Mutations in a minibinder against a nucleotidyltransferase domain-containing protein

The target is a nucleotidyltransferase domain-containing protein from a Euryarchaeota archaeon.

Target sequence: MVRRIVERFDPQRIILFGSRARGSARPDSDADLLVVMDVEGSRFEATTRVRMCVRGMGLPKDIVVVTPRDMEKYADAAGSVIQAALREGKVLYERAAG

Starting binder sequence: MTDFEEFEQDFRPFAVEYLLKKRPGMSREEANELFDFQMEGAKESPMVAKQVLDFIQEIAEATGDFKRAARLVEKFKRAQQ

Computed backbone of the complex, before any changes:
Amino acid sequence: MVRRIVERFDPQRIILFGSRARGSARPDSDADLLVVMDVEGSRFEATTRVRMCVRGMGLPKDIVVVTPRDMEKYADAAGSVIQAALREGKVLYERAAG
Amino acid sequence: MTDFEEFEQDFRPFAVEYLLKKRPGMSREEANELFDFQMEGAKESPMVAKQVLDFIQEIAEATGDFKRAARLVEKFKRAQQ
């Protein structure tokens, strides 16, 4: 799953978020992914493309695409899912600095 | 107007005024951009929707306006159905 996303979209980072990332998973817990990647056009269309890429592979239950600029703008912003993911999430993949 | 649009209209002033007080130097334009970013995500993602609920609770705790927060939570849950 992570490898397929990396191969097709070349993201900067993939962050696992939700109860599985916090180590408090319950039987009905979801695995959610925040995918940080460059987007041409709408973030909604990009999210749909990533979701279609992994459709039928099982987990995760939710995928959200954000841009590197969104990460910079909202890392410390109250009320952003980005701040929440950075505080509570686990980095599954990060592109090497280049 | 959809239930989500009604929620968004009511939630925006609650969220934006808090953001402006929380982050000195944030413009109203920037606060509205963050709000729009979160609303777009909440329409499509349970992950973002949960964060929206958490944020309503944070504002209620910081301002003491629990009645307004409770009404917003009810509107949001209705809009998600």

All structures and outcomes here come from computed predictions, not from measurements of binding.

If the Gln38Glu/Pro46Lys mutations are made, the binder is predicted to bind the target less well. Gln38, in the binder's second helix, hydrogen-bonds to the backbone of target Gly79 and Val81. Glutamate keeps only the Val81 bond, perhaps because a carboxylate can accept hydrogen bonds but cannot donate them. In the third helix, Lys46 adds a backbone bond to target Asp62, which proline only grazes. Neither mutation can be blamed individually, and the starting sequence remains the working design.

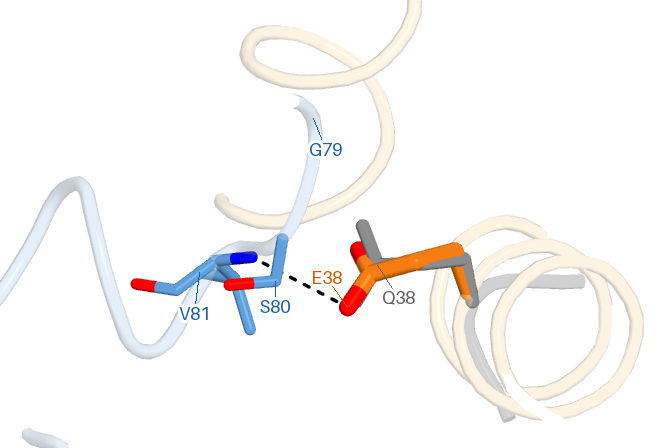
Gln38Glu beside target Gly79, Ser80 and Val81, with the old side chain in gray, the new one in orange and target residues in blue. Only one of the repeated predictions is pictured each time, with dashes for its possible hydrogen bonds; the discussion ignores those that don't recur across predictions.

The modelled interaction of the Gln38Ile/Gln51Met mutant loses a great deal of strength against the working design, and no reliable binding arrangement emerges. Binder Gln51, in the third helix, normally rests against target Ser80 and Val81, close to the backbone that Gln38 binds. Two amides give way to nonpolar side chains, which plausibly leaves this polar stretch of the target without partners.

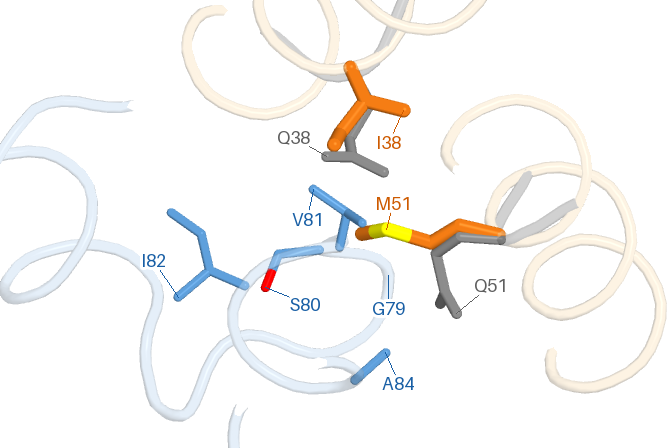
Gln38Ile and Gln51Met laid onto the earlier design's pose, near target Gly79, Ser80 and Val81.

In the computed complex, the Leu19Ile/Phe37Tyr mutant binds more favorably than the working design. Binder Tyr37, in the second helix, keeps phenylalanine's contacts with target Arg43, Asp70 and Tyr74 and adds a hydrogen bond to Asp70, while losing touch with Ile82. Ile19, in the first helix, reaches target Ala78 less well than leucine. Binder Glu40 trades its salt bridge with target Arg43 for contact with Phe44, and binder Gln38 now lies against target Val81. A hydroxyl suits the acidic Asp70 and is a plausible, though not isolated, source of the gain. Both mutations enter the working design.

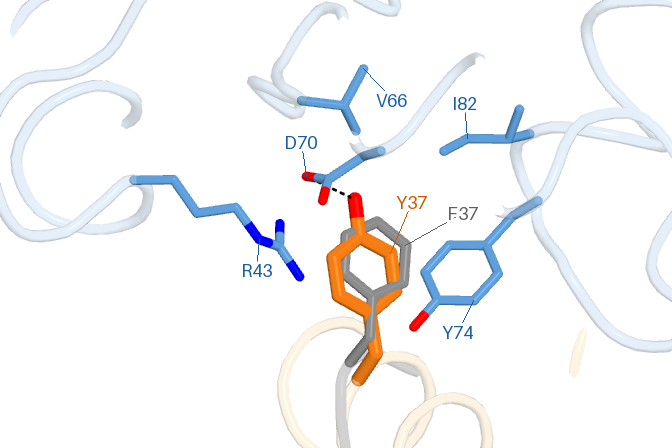
Phe37Tyr among target Arg43, Asp70, Tyr74 and Ile82.

For the Gln38Thr/Met47Ile mutant, predicted binding deteriorates sharply. The binder settles in a different orientation, with Thr38 leaving the Gly79 to Val81 segment for target Phe44 and Thr48. Met47, near the start of the binder's third helix, normally reaches target Phe17, Asp32, Leu33, Asp62, Val64 and Val81, whereas isoleucine touches only Asp62. The shorter, branched side chains may be unable to hold the original arrangement.

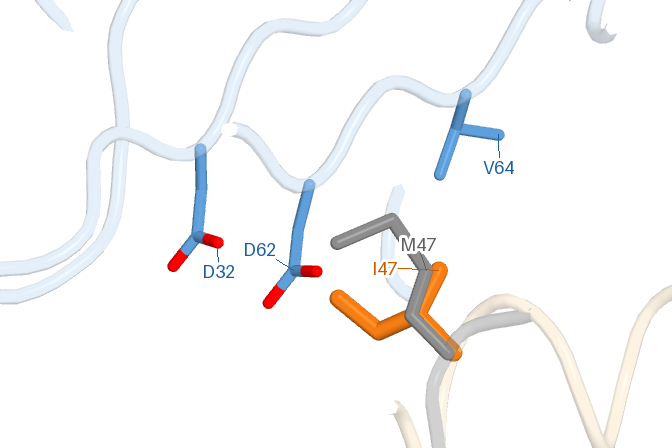
Met47Ile near target Asp32, Asp62 and Val64, with the old binder laid onto the new pose.

Against the working design, the Arg23His/Phe55Asn mutant loses heavily on predicted affinity, and its placement on the target is uncertain. In the working design, Arg23 in a binder loop lies against target Asp76, and Phe55 in the third helix covers target Ala78 and Gly79. A small polar asparagine is probably a poor substitute for a ring over that loop, although the histidine may also contribute.

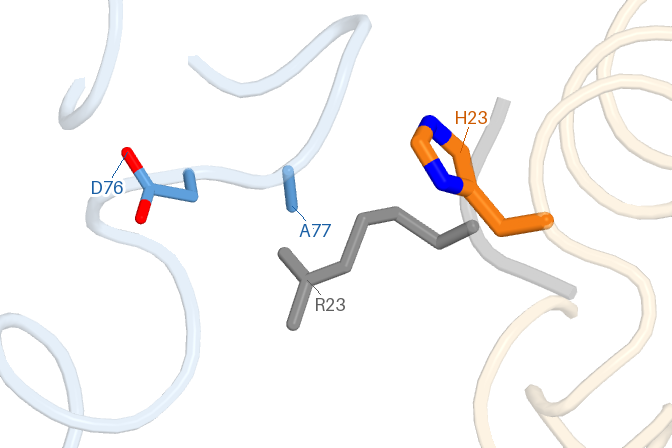
Arg23His laid onto the earlier design's pose, near target Asp76 and Ala77.

With Tyr18Arg/Lys22Asn/Leu34Met, interaction with the target is expected to be strongly disfavored, and no dependable complex is obtained. Tyr18 and Lys22 in the binder's first helix flank target Ala78, the tyrosine only lightly, while Leu34 in the second helix sits against target Tyr74 and Ser80. The mutations may together disturb the surface that receives the Ala78 loop.

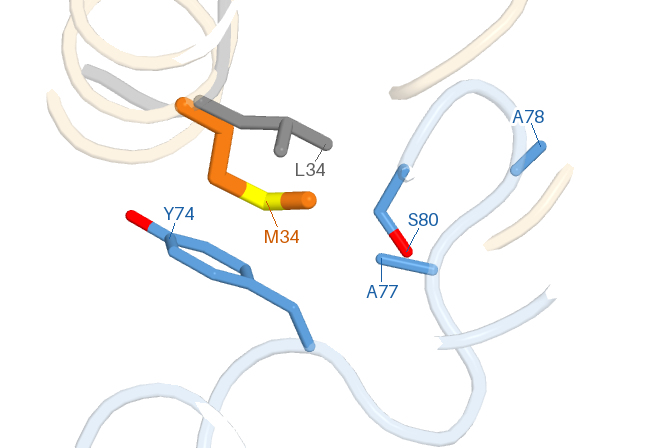
Leu34Met laid onto the earlier design's pose, near target Tyr74, Ala78 and Ser80.

If Gln38Glu/Glu44Val/Leu53Lys is introduced, the binder is predicted to bind better. Val44, at the end of the binder's second helix, keeps the contact with target Phe44 and gains a backbone hydrogen bond to target Arg51. A nonpolar side chain should suit the aromatic ring better than a carboxylate does. Glu38 again keeps the bond to target Val81 and loses the one to Gly79, so that loss is tolerable in this setting. Neither residue at binder position 53 makes lasting target contact. All three mutations are carried forward, with their separate contributions unresolved.

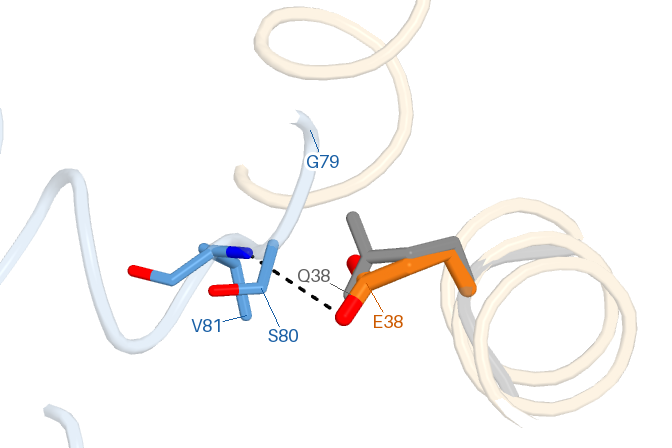
Gln38Glu beside target Gly79, Ser80 and Val81.

The predicted interaction of the Glu38Lys/Glu40Asn/Pro46Arg mutant is far weaker than that of the working design, with no trustworthy placement. The mutations replace the binder residues that meet target Ser80 and Val81, Phe44, and Asp62, respectively. Lysine cannot accept a backbone hydrogen bond as glutamate does, which may be part of the problem.

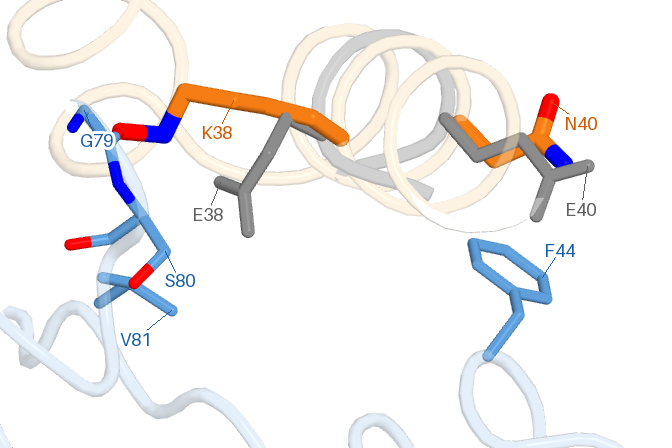
Glu38Lys and Glu40Asn with target Phe44, Gly79, Ser80 and Val81.

In the modelled complex, the Phe14Trp/Arg23Ser mutant binds more favorably than the working design. Binder position 14, in the first helix, has no persistent target contact with either ring. Binder Arg23, which by now hydrogen-bonds to the backbone of target Lys73, becomes a serine that only brushes target Asp76, Ala77 and Ala78. These contacts do not explain the gain. Both mutations join the working design.

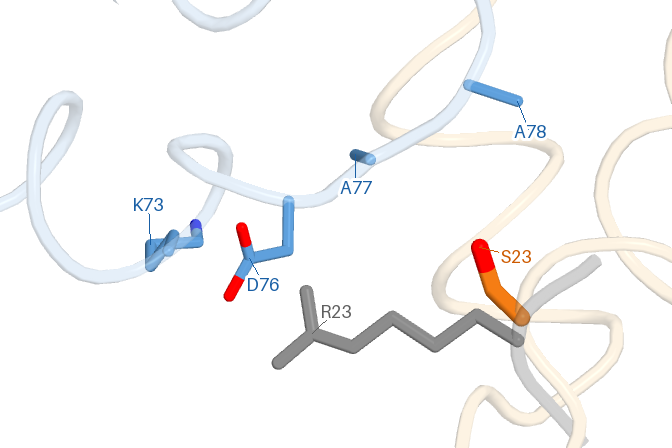
Arg23Ser near target Lys73, Asp76, Ala77 and Ala78.

For the Tyr37Gln/Glu38Lys/Ser45Met mutant, computed binding deteriorates greatly, and no credible arrangement is found. Each replaced residue hydrogen-bonds to the target in the working design: Tyr37 to Asp70, Glu38 to Val81, and Ser45, in the loop before the binder's third helix, to Asp62. Disturbing these bonds together and removing the tyrosine ring could account for the result.

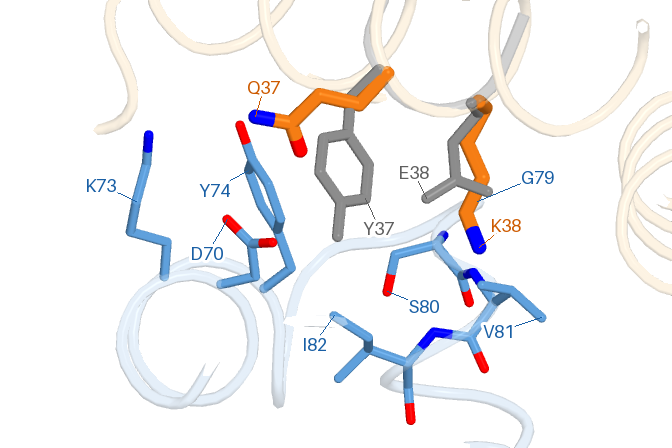
Tyr37Gln and Glu38Lys laid onto the earlier design's pose, near target Asp70, Tyr74, Ser80 and Val81.

Against the working design, the Glu38Ile/Pro46Lys mutant loses by a wide margin on predicted affinity. Binder Ile38 lies against target Gly79 and Ser80 but cannot supply the hydrogen bond to Val81, and binder Leu34 loses contact with Ser80. Binder Lys46 forms a backbone bond to target Asp62, while binder Tyr37 and Gln51 pick up target Ile82 and Ala84, respectively. These additions apparently do not make up for what is lost around position 38.

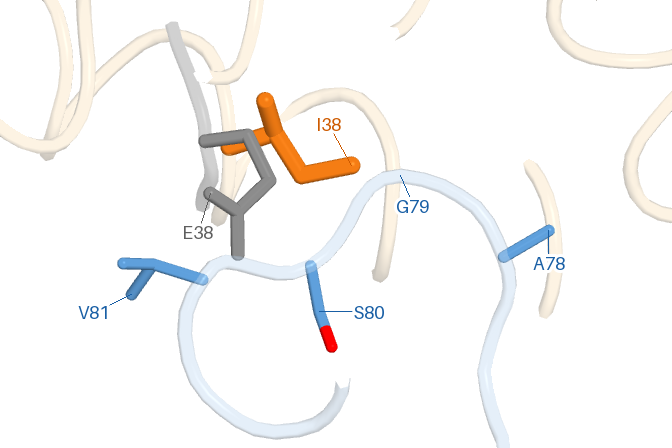
Glu38Ile beside target Ala78, Gly79, Ser80 and Val81.

With Pro46Ser/Met47Ile/Val48Ile, interaction with the target is predicted to be disfavored. Binder Ser46 hydrogen-bonds to target Asp62 through both backbone and side chain, and Ile48 keeps valine's contact with target Val81. Binder Ile47 retains target Phe17, Asp32 and Asp62 and adds Ile63, but no longer reaches Val64 or Val81. The reach of methionine may matter more here than extra bonds to Asp62.

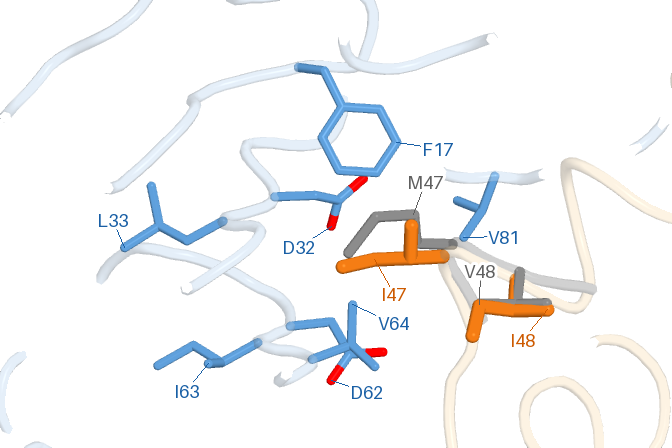
Met47Ile and Val48Ile among target Phe17, Asp32, Asp62, Ile63, Val64 and Val81.

If the Glu38Asp/Glu40His mutations are made, the binder is expected to bind much less well, and its position on the target becomes doubtful. Aspartate keeps the charge at binder position 38 but is one carbon shorter, so it may fall short of the target Val81 backbone. Histidine also replaces a residue that contacts target Phe44, so length is not tested alone.

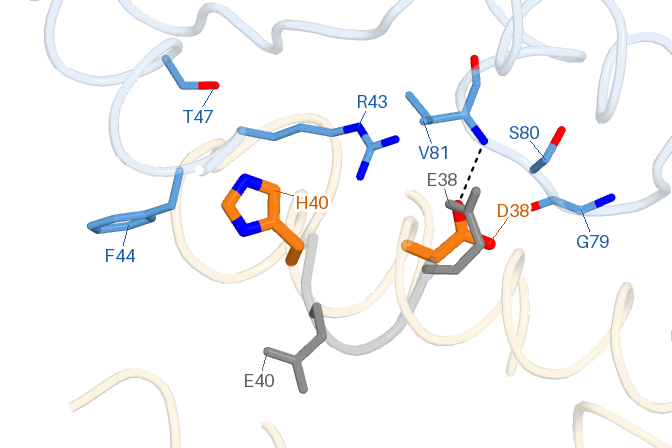
Glu38Asp and Glu40His with target Arg43, Phe44, Ser80 and Val81.

The computed interaction of the Leu34Phe/Glu38Thr/Gly41Ala mutant loses much of the working design's strength, and no convincing complex results. All three sites lie along the binder's second helix. Larger side chains could crowd target Tyr74 and Ser80 at position 34, or target Phe44, which glycine just grazes, at position 41. Threonine may also be too short to replace glutamate's bond to target Val81.

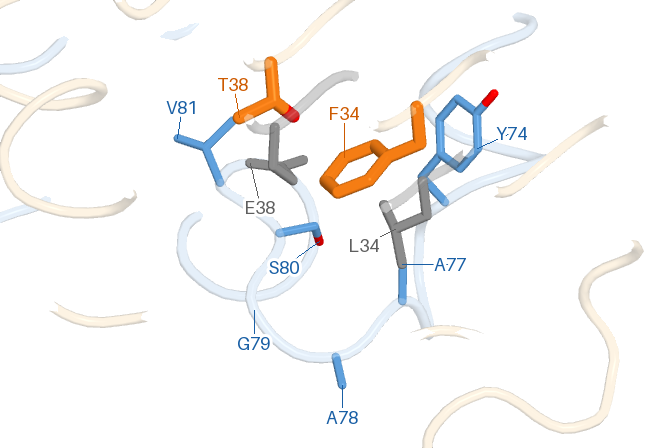
Leu34Phe and Glu38Thr with target Tyr74, Ala78, Ser80 and Val81.

In the predictions, the Ser23Tyr/Glu38His/Pro46Gly mutant binds far less favorably than the working design and has no well-defined placement. Tyrosine adds bulk where serine skims the target's Asp76 to Ala78 loop, histidine replaces the carboxylate facing target Val81, and glycine removes the proline ring next to target Asp62. Any of these could contribute.

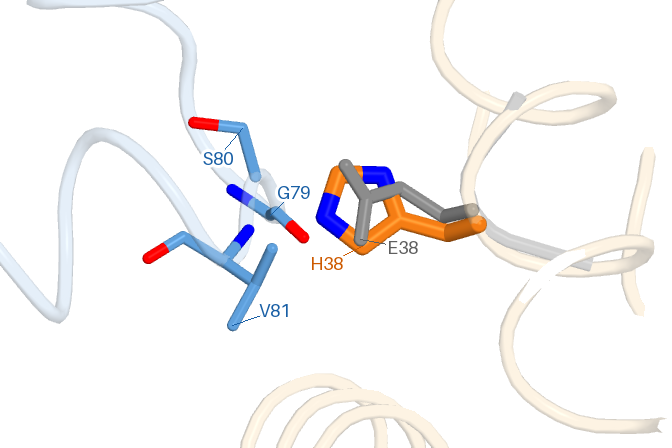
Glu38His laid onto the earlier design's pose, beside target Gly79, Ser80 and Val81.

For the Val44Ser/Met47Tyr mutant, modelled binding deteriorates markedly. Binder Ser44 loses both the contact with target Phe44 and the backbone bond to Arg51. Binder Tyr47 keeps most of methionine's partners but exchanges target Val64 for Gly18. Binder Glu40, Pro46 and Gln51 also lose contact with target Phe44, Asp62 and Val81, respectively. The loosening could reflect the missing nonpolar group at position 44, a rigid ring fitting poorly at 47, or both.

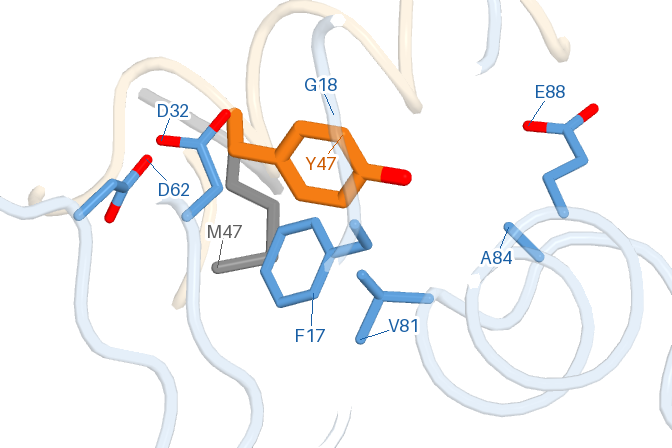
Met47Tyr among target Phe17, Gly18, Asp32, Asp62 and Val81.

Against the working design, the Pro46Lys/Ala62Gly mutant roughly ties on predicted affinity. Binder Lys46 again replaces proline's contact with a backbone bond to target Asp62, and binder position 62, in the third helix, has no stable target contact before or after. Lysine therefore seems tolerated at 46, which points to Glu38Ile as the likelier cause of the loss in Glu38Ile/Pro46Lys. The working design is unchanged.

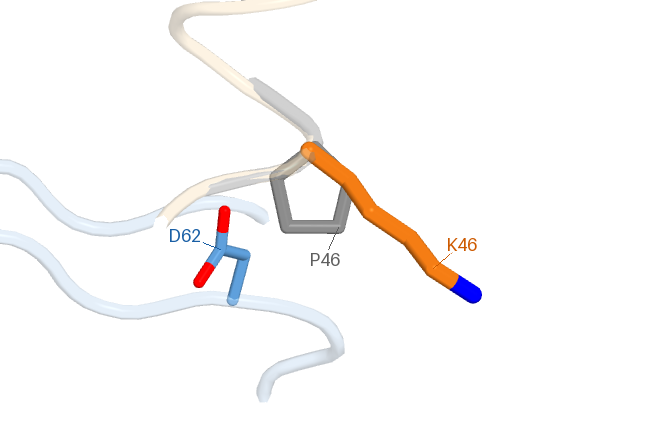
Pro46Lys beside target Asp62.

With Leu34Ile/Met47Gln, interaction with the target is expected to be heavily disfavored, and no reliable arrangement is obtained. Glutamine is about as long as methionine but brings a polar amide to a site lined partly by target Phe17, Val64 and Val81, suggesting that reach alone is insufficient. Isoleucine also changes the shape presented to target Tyr74 and Ser80 and may share the blame.

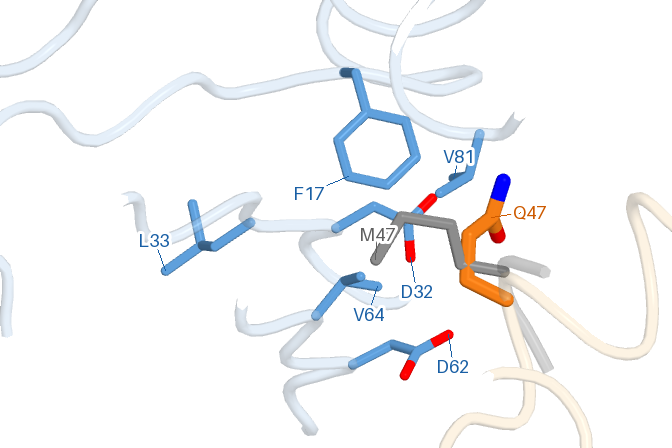
Met47Gln among target Phe17, Asp32, Leu33, Asp62, Val64 and Val81.

If Ile19Arg/Val48Thr/Phe55Ile is introduced, the binder is predicted to bind far worse, with no secure position on the target. Arginine puts a charge near target Ala78, threonine presents a hydroxyl where valine meets target Val81, and isoleucine removes the flat ring over target Ala78 and Gly79. Together they probably erode the nonpolar contact around this loop.

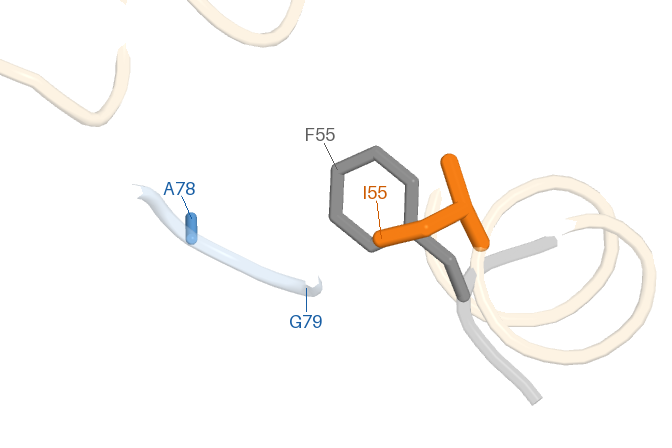
Phe55Ile beside target Ala78 and Gly79.

The best design overall is the working design reached with Phe14Trp/Arg23Ser. It differs from the start by Phe14Trp/Leu19Ile/Arg23Ser/Phe37Tyr/Gln38Glu/Glu44Val/Leu53Lys. Its predicted binding is far better than that of the starting design, and its interface is modelled with confidence.

Final binder sequence: MTDFEEFEQDFRPWAVEYILKKSPGMSREEANELFDYEMEGAKVSPMVAKQVKDFIQEIAEATGDFKRAARLVEKFKRAQQ

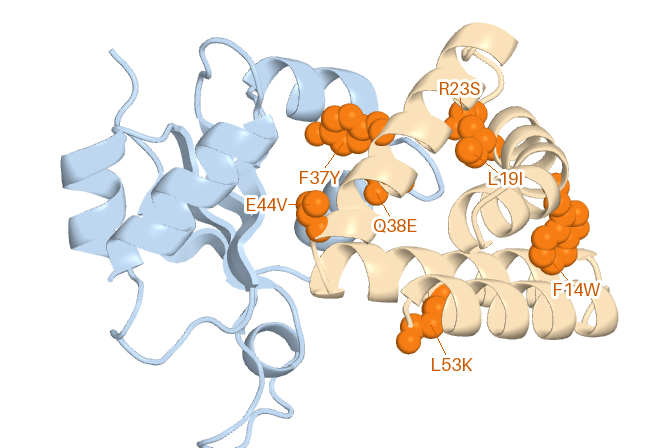
The whole final complex, with the target in pale blue, the binder in pale orange and the side chains that differ from the start as orange spheres.

The predictions favor an interface carried mainly by the binder's second and third helices, although every mutant combines mutations and each positional preference is an inference. Position 38 favors glutamate or glutamine, long enough to accept a hydrogen bond from the target Val81 backbone. Position 47 favors a flexible, nonpolar methionine that spans the target's strand residues Phe17, Asp32, Asp62 and Val64 and also reaches Val81. The best design has tyrosine at 37 to meet target Asp70 and Tyr74, valine at 44 against target Phe44, and serine at 45 bonded to target Asp62. Binder Lys22, Leu34, Val48, Gln51 and Phe55 surround the target's Ala78 to Val81 segment, largely through nonpolar contact.

The predictions argue against shorter, nonpolar or basic residues at binder position 38, against branched, aromatic or polar replacements for Met47, and against removing the ring at 55, since every mutant containing such a change fares worse. Position 46 appears more permissive, but extra hydrogen bonds from it to target Asp62 bring no evident predicted gain.